# Antibody Fv design against bacterial S-adenosylmethionine decarboxylase

Target sequence: MTTSSSGHEWIVEAYGCHSERLASPAVLHDLFETIIRELALHPVGAPQWHQFPAPAGSVAGGITGMVMLSESHLTIHTFPEHGSACLNLFCCTPRAEWAWVERLSALLGATDVRVRHVAREYAPQPVPAS

Starting Fv, with each chain numbered sequentially: VH: QVQLVESGPEMRKPGESLKISCKTSGYTFTDDYVAWVRQLPGKGLQWMGIIDLEVKIPRYHPSVQGHVTMSTDSSLTTAYLQWSSLKASDTGIYYCARFWFSDRWGIERESWGQGTLVTVSS VL: DIQLTQSPDSLAVSLGERATINCKSSQSLFHLLDGKNRLAWYQHKSGQPPKLLFFWANTRASGVSDRFSGSGSGTDFTLTIDNLQAEDVALYYCQHVGADQWNFGQGTKLEIK

All structures here are predicted, and the binding outcomes are computed from them rather than measured.

## 1. Light-chain L33F

After light-chain L33F, the binder is predicted to show a large loss in affinity. In the parent, this CDR-L1 leucine nestles among target H29, F32, I36, P47 and V67, and its backbone hydrogen-bonds to target E33. The mutant cannot be placed reliably, perhaps because a rigid ring fits that hollow poorly. The starting design remains the parent.

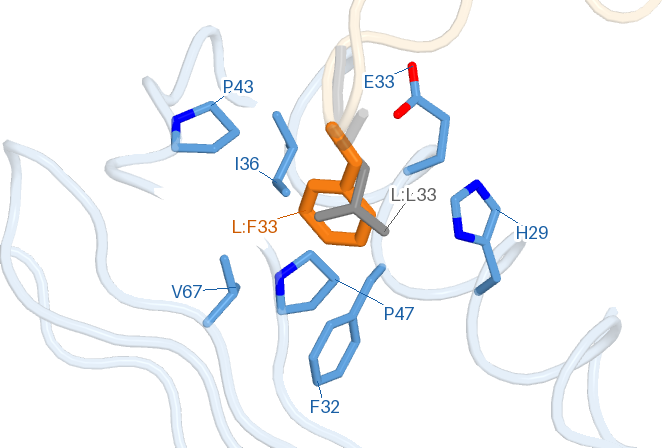
Light-chain L33F overlaid on the parent's pose near target H29, F32, I36 and P47, with the old side chain gray, the new one orange and the target blue. The close-ups each come from a single predicted structure, whose polar contacts are dashed; only those that persist from model to model count as bonds in the text.

## 2. Heavy-chain D52E

The predicted effect of heavy-chain D52E on binding is positive. The CDR-H2 aspartate has no consistent target contact, whereas glutamate, one methylene longer, reaches target S24 with a hydrogen bond. Light-chain contacts shift too: R38 gains a salt bridge to target D30, L33 trades target V67 for packing against E33 and P43, and H31 loses its hydrogen bond to target H29. This mutant becomes the parent.

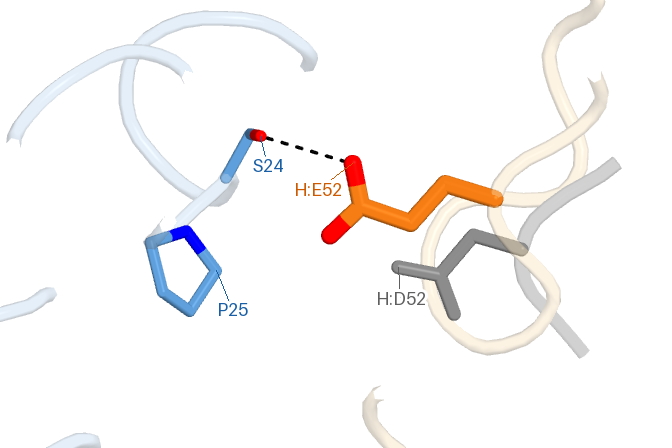
Heavy-chain D52E beside target S24 and P25.

## 3. Heavy-chain E52I + R59S

What heavy-chain E52I + R59S produces in the model is much weaker binding, with no dependable pose. Isoleucine cannot keep the glutamate's hydrogen bond to target S24. Serine, also in CDR-H2, removes a positive charge near target R21, but any relief from repulsion is evidently not enough. The parent is unchanged.

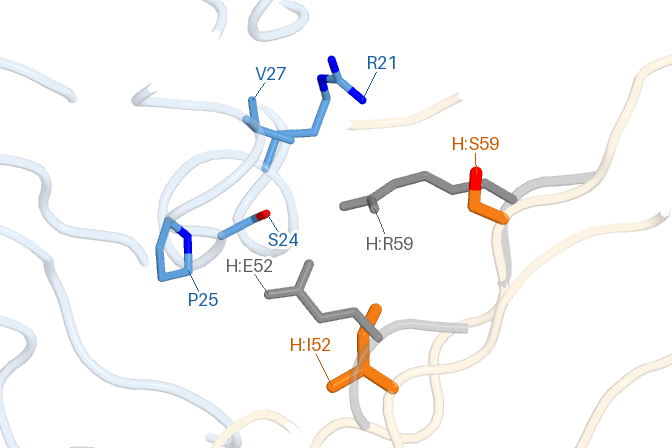
Heavy-chain E52I + R59S overlaid on the parent's pose near target R21 and S24.

## 4. Heavy-chain R59S + D103E

By the model's reckoning, heavy-chain R59S + D103E is a far weaker binder than the parent, which stays. Heavy-chain D103, in CDR-H3, only grazes target H29, and R59 lies near the like-charged target R21, so the contacts do not explain why the mutant fails to dock convincingly. Sharing R59S with mutant 3 casts suspicion on that substitution without isolating it.

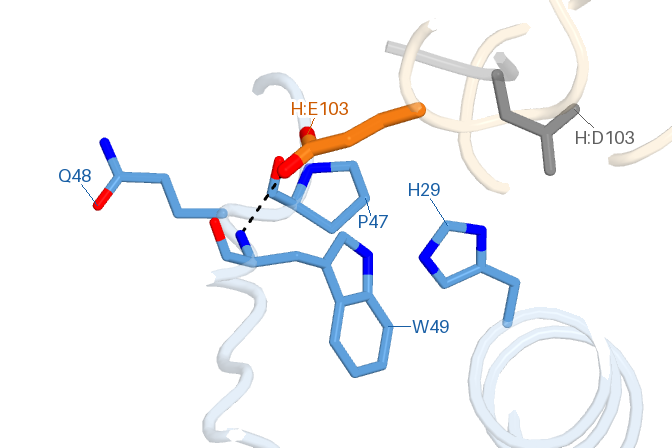
Heavy-chain D103E with target H29, P47, Q48 and W49.

## 5. Heavy-chain V55P + light-chain H31N

Swapped into the parent, heavy-chain V55P + light-chain H31N severely impairs predicted binding. The CDR-H2 valine rests against target E20, and the CDR-L1 histidine against target E33. Proline constrains the backbone and asparagine offers less packing surface, so either could account for the uncertain pose. Neither is kept.

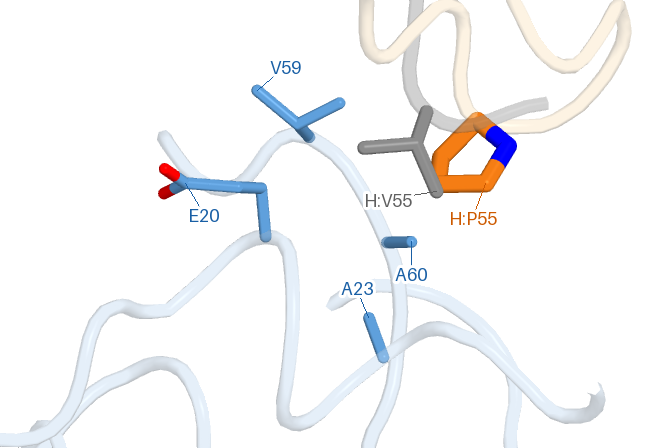
Heavy-chain V55P with target E20, A23, V59 and A60.

## 6. Heavy-chain E54S + light-chain R38P

Predicted binding after heavy-chain E54S + light-chain R38P is stronger. The CDR-H2 glutamate brushes target Q51 and V59, and serine is similarly peripheral, near target P25, V59 and A60. Proline in CDR-L1 gives up the salt bridge to target D30.

The gain may be indirect: heavy-chain E52 adds a hydrogen bond to the backbone of target A26, and heavy-chain R104 now lies against target P25 and A26. Both substitutions carry forward.

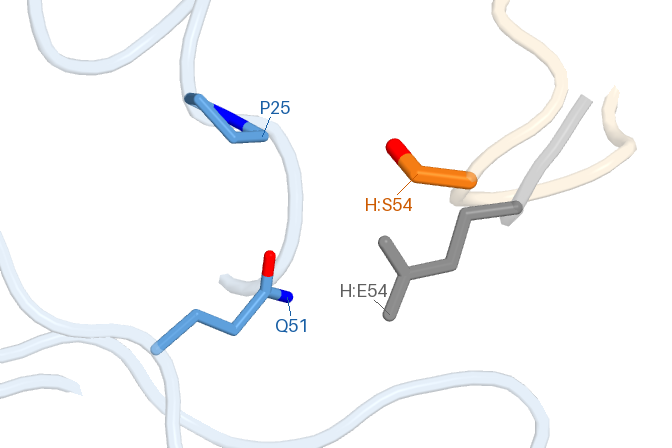
Heavy-chain E54S near target P25 and Q51.

## 7. Heavy-chain V55F + light-chain D100S

After heavy-chain V55F + light-chain D100S, computed affinity falls far below the parent's, and no clear pose emerges. The valine now sits against target A23 and S24, where a ring may be too bulky. Serine lacks the charge that lets the CDR-L3 aspartate form a salt bridge with target R21. The pair is dropped.

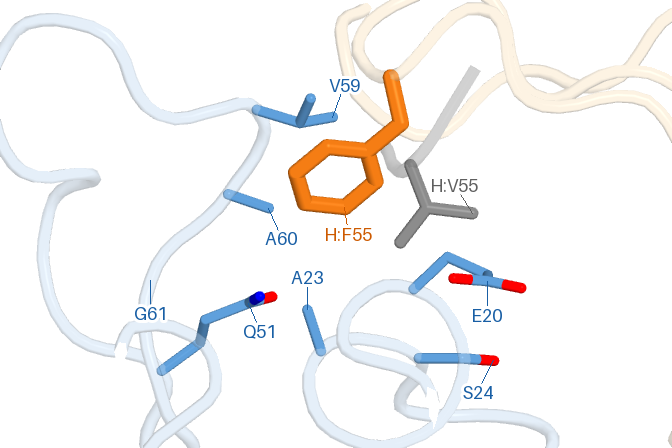
Heavy-chain V55F overlaid on the parent's pose near target E20, A23 and S24.

## 8. Heavy-chain R104N + W105F

The modelled effect of heavy-chain R104N + W105F is about neutral. In CDR-H3, arginine spans target P25, A26 and H29, while asparagine touches only H29 but hydrogen-bonds to it. Phenylalanine keeps tryptophan's contact with target A26 but, lacking the indole NH, loses the hydrogen bond to D30.

Heavy-chain E52 also loses its bond to target A26, and light-chain A99 its hold on target D30. The new bond to H29 may compensate in part. The parent stays.

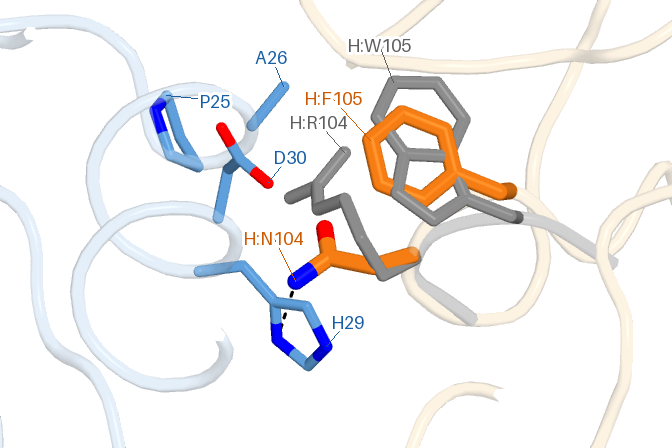
Heavy-chain R104N + W105F with target P25, A26, H29 and D30.

## 9. Light-chain D34E + A99H

Light-chain D34E + A99H produces much weaker predicted binding and is discarded. The CDR-L1 aspartate hydrogen-bonds to target H29. The CDR-L3 alanine fits against target A26, V27 and D30, with a backbone hydrogen bond to D30. Histidine may crowd that helical surface, though the mutant's placement is too uncertain to tell.

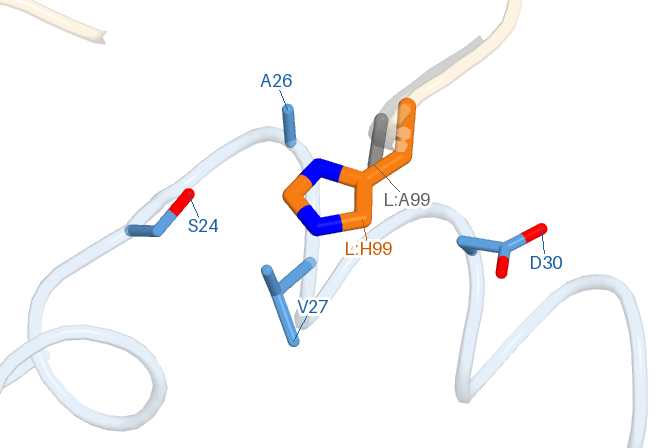
Light-chain A99H with target S24, A26, V27 and D30.

## 10. Light-chain H31E + A99F

The model rates light-chain H31E + A99F a far weaker binder, with no settled pose. Glutamate replaces a histidine that leans on target E33, potentially bringing two acids together. Phenylalanine again puts a ring where alanine meets target A26 and V27. Repulsion and crowding are both plausible, and the parent stands.

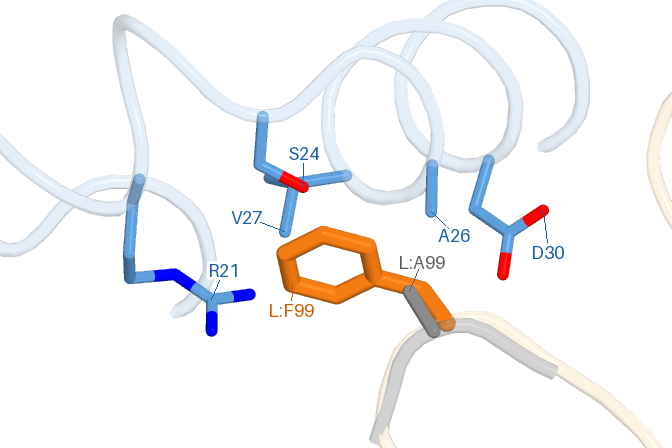
Light-chain A99F overlaid on the parent's pose near target A26, V27 and D30.

## 11. Light-chain H31G + D34E

Introduced into the parent, light-chain H31G + D34E boosts predicted binding. Glycine gives up histidine's packing and only skims target E33 and R37. Glutamate keeps the hydrogen bond to target H29 and adds packing against it, despite approaching the like-charged target E33. Glycine's flexibility may help the loop settle.

This becomes the parent. That D34E is tolerated here points to A99H as the likelier problem in mutant 9.

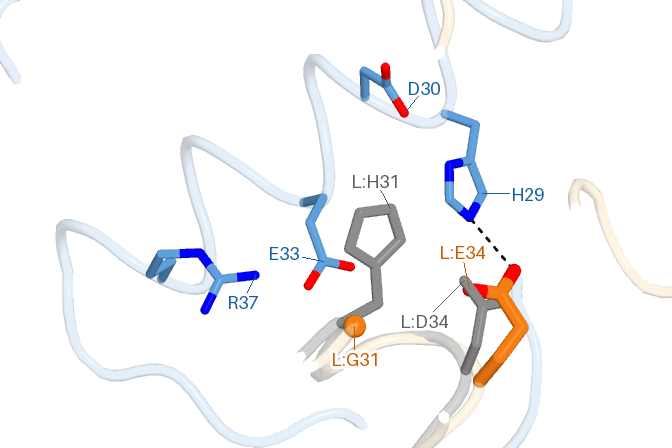
Light-chain H31G + D34E with target H29, D30, E33 and R37.

## 12. Light-chain A99H + D100S

Computed binding after light-chain A99H + D100S is much weaker, and the docking is unreliable. The pair enlarges the alanine facing target A26, V27 and D30 and removes the charge partner of target R21. Both substitutions have appeared in earlier losses, so either may be responsible. Neither is kept.

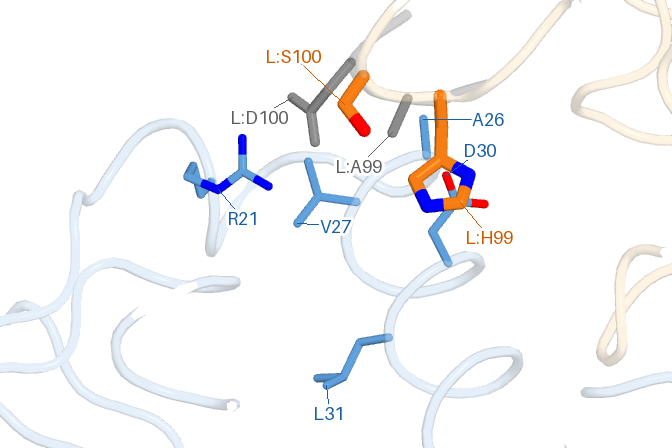
Light-chain A99H + D100S overlaid on the parent's pose near target R21, A26, V27 and D30.

## 13. Heavy-chain R104N + light-chain D100R

After heavy-chain R104N + light-chain D100R, the binder is expected to lose much of its affinity, and its pose is unresolved. Asparagine shortens the side chain covering target P25, A26 and H29, a change tolerated in mutant 8. The likelier cause is the charge reversal, which replaces the salt-bridge partner of target R21 with another arginine. The parent remains.

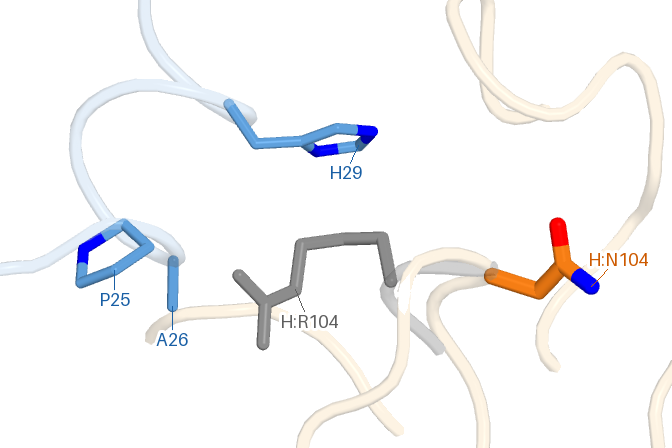
Heavy-chain R104N overlaid on the parent's pose near target P25, A26 and H29.

## 14. Heavy-chain R104N + light-chain L33V

The predicted effect of heavy-chain R104N + light-chain L33V is strongly negative, with no trustworthy pose. The leucine contacts target H29, E33, I36, P43 and P47, a span that valine may be too short to fill. Together with mutant 1, this suggests that leucine's shape matters, although losing the arginine's packing could contribute. The pair is dropped.

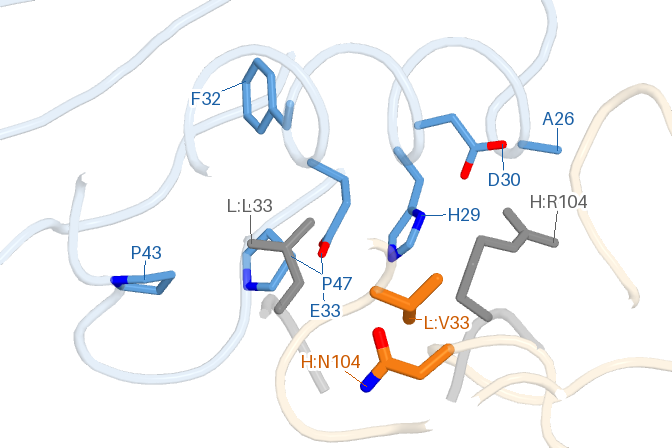
Light-chain L33V + heavy-chain R104N overlaid on the parent's pose near target A26, H29, E33, P43 and P47.

## 15. Light-chain L32F + G35Q

What light-chain L32F + G35Q produces is tighter predicted binding. In CDR-L1, phenylalanine retains leucine's backbone hydrogen bond to target E33 and its packing against I36 and R37, and also reaches target P43. Neither glycine nor glutamine at light-chain position 35 engages the target consistently. The ring's wider coverage is the apparent explanation, though it is not tested alone. Both carry forward.

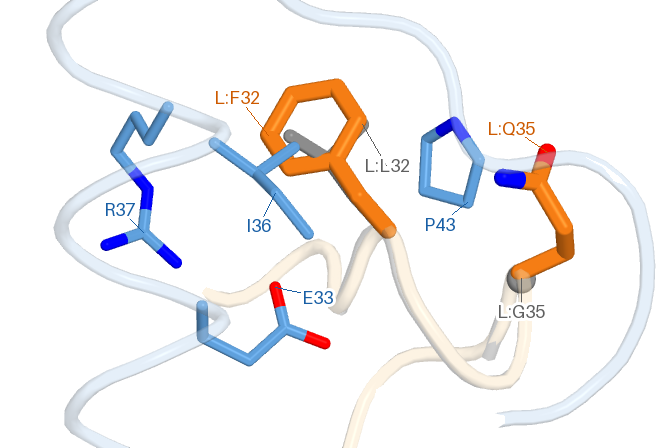
Light-chain L32F + G35Q with target E33, I36, R37 and P43.

## 16. Heavy-chain R59E + light-chain G31A

By the model's reckoning, heavy-chain R59E + light-chain G31A binds far more weakly and finds no convincing pose. Glutamate might be expected to suit target R21, but it displaces an arginine that now hydrogen-bonds to target S24, and it adds an acid near target E20. Alanine may restrict the loop where glycine skirts target E33. The parent stays.

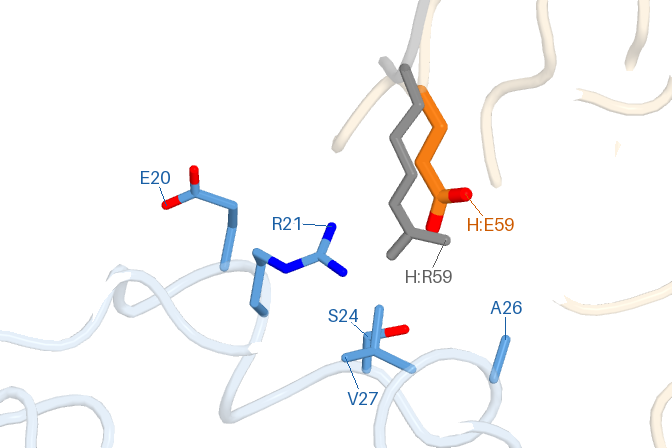
Heavy-chain R59E overlaid on the parent's pose near target E20, R21 and S24.

## 17. Light-chain G98Y + D100Y

Placed in the parent, light-chain G98Y + D100Y sharply impairs predicted binding. In CDR-L3, Y98 hydrogen-bonds to target D30, which glycine hardly reaches, but Y100 loses the salt bridge to target R21 and gains no lasting contact.

Heavy-chain R104 comes away from target A26 and H29, and heavy-chain W105 loses its bond to target D30. These losses appear to outweigh the new bond and the added packing of light-chain F32 against target E33. The pair is not kept.

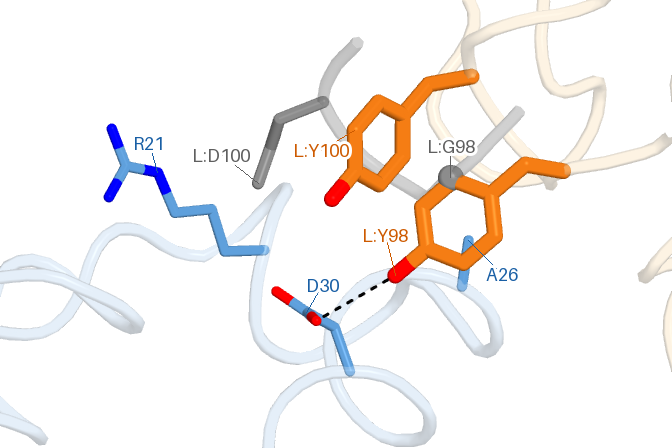
Light-chain G98Y + D100Y with target R21, A26 and D30.

## Final design and target preferences

The best design is mutant 15, predicted to bind far better than the starting Fv. It carries heavy-chain D52E + E54S and light-chain H31G + L32F + D34E + G35Q + R38P.

Final sequence: VH: QVQLVESGPEMRKPGESLKISCKTSGYTFTDDYVAWVRQLPGKGLQWMGIIELSVKIPRYHPSVQGHVTMSTDSSLTTAYLQWSSLKASDTGIYYCARFWFSDRWGIERESWGQGTLVTVSS VL: DIQLTQSPDSLAVSLGERATINCKSSQSLFGFLEQKNPLAWYQHKSGQPPKLLFFWANTRASGVSDRFSGSGSGTDFTLTIDNLQAEDVALYYCQHVGADQWNFGQGTKLEIK

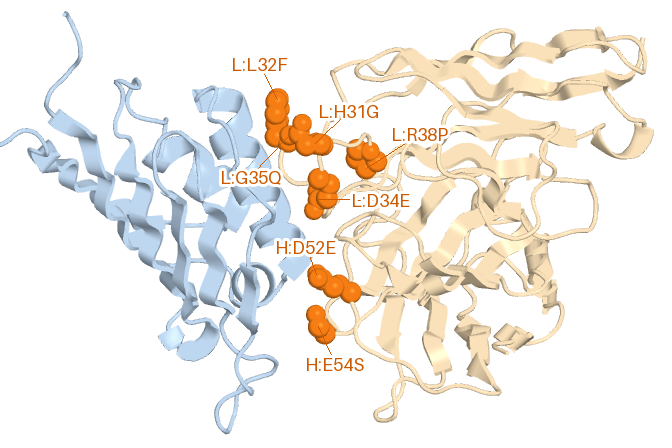
The final complex, with the target pale blue, the binder pale orange and side chains that differ from the start as orange spheres.

The predictions favor a binder that follows the target's helical surface from E20 to R37 and reaches the loop prolines P43 and P47. On the light chain, they favor an aromatic at 32 over target I36, R37 and P43, leucine at 33, and glutamate at 34 against target H29. Glycine suits position 31, a small residue at 99 fits target A26 and V27, and aspartate at 100 pairs with target R21.

On the heavy chain, they favor glutamate at 52 and arginine at 59 to hydrogen-bond with target S24, with aliphatic V55 and I57 against target E20. R104 and W105 cover target P25 to D30, although asparagine and phenylalanine together do about as well.

The changes to avoid are resizing light-chain L33, enlarging light-chain A99, removing the charge of light-chain D100, and replacing heavy-chain V55 or R59. Apart from L33F, these are tested only in pairs, so each individual warning is an inference.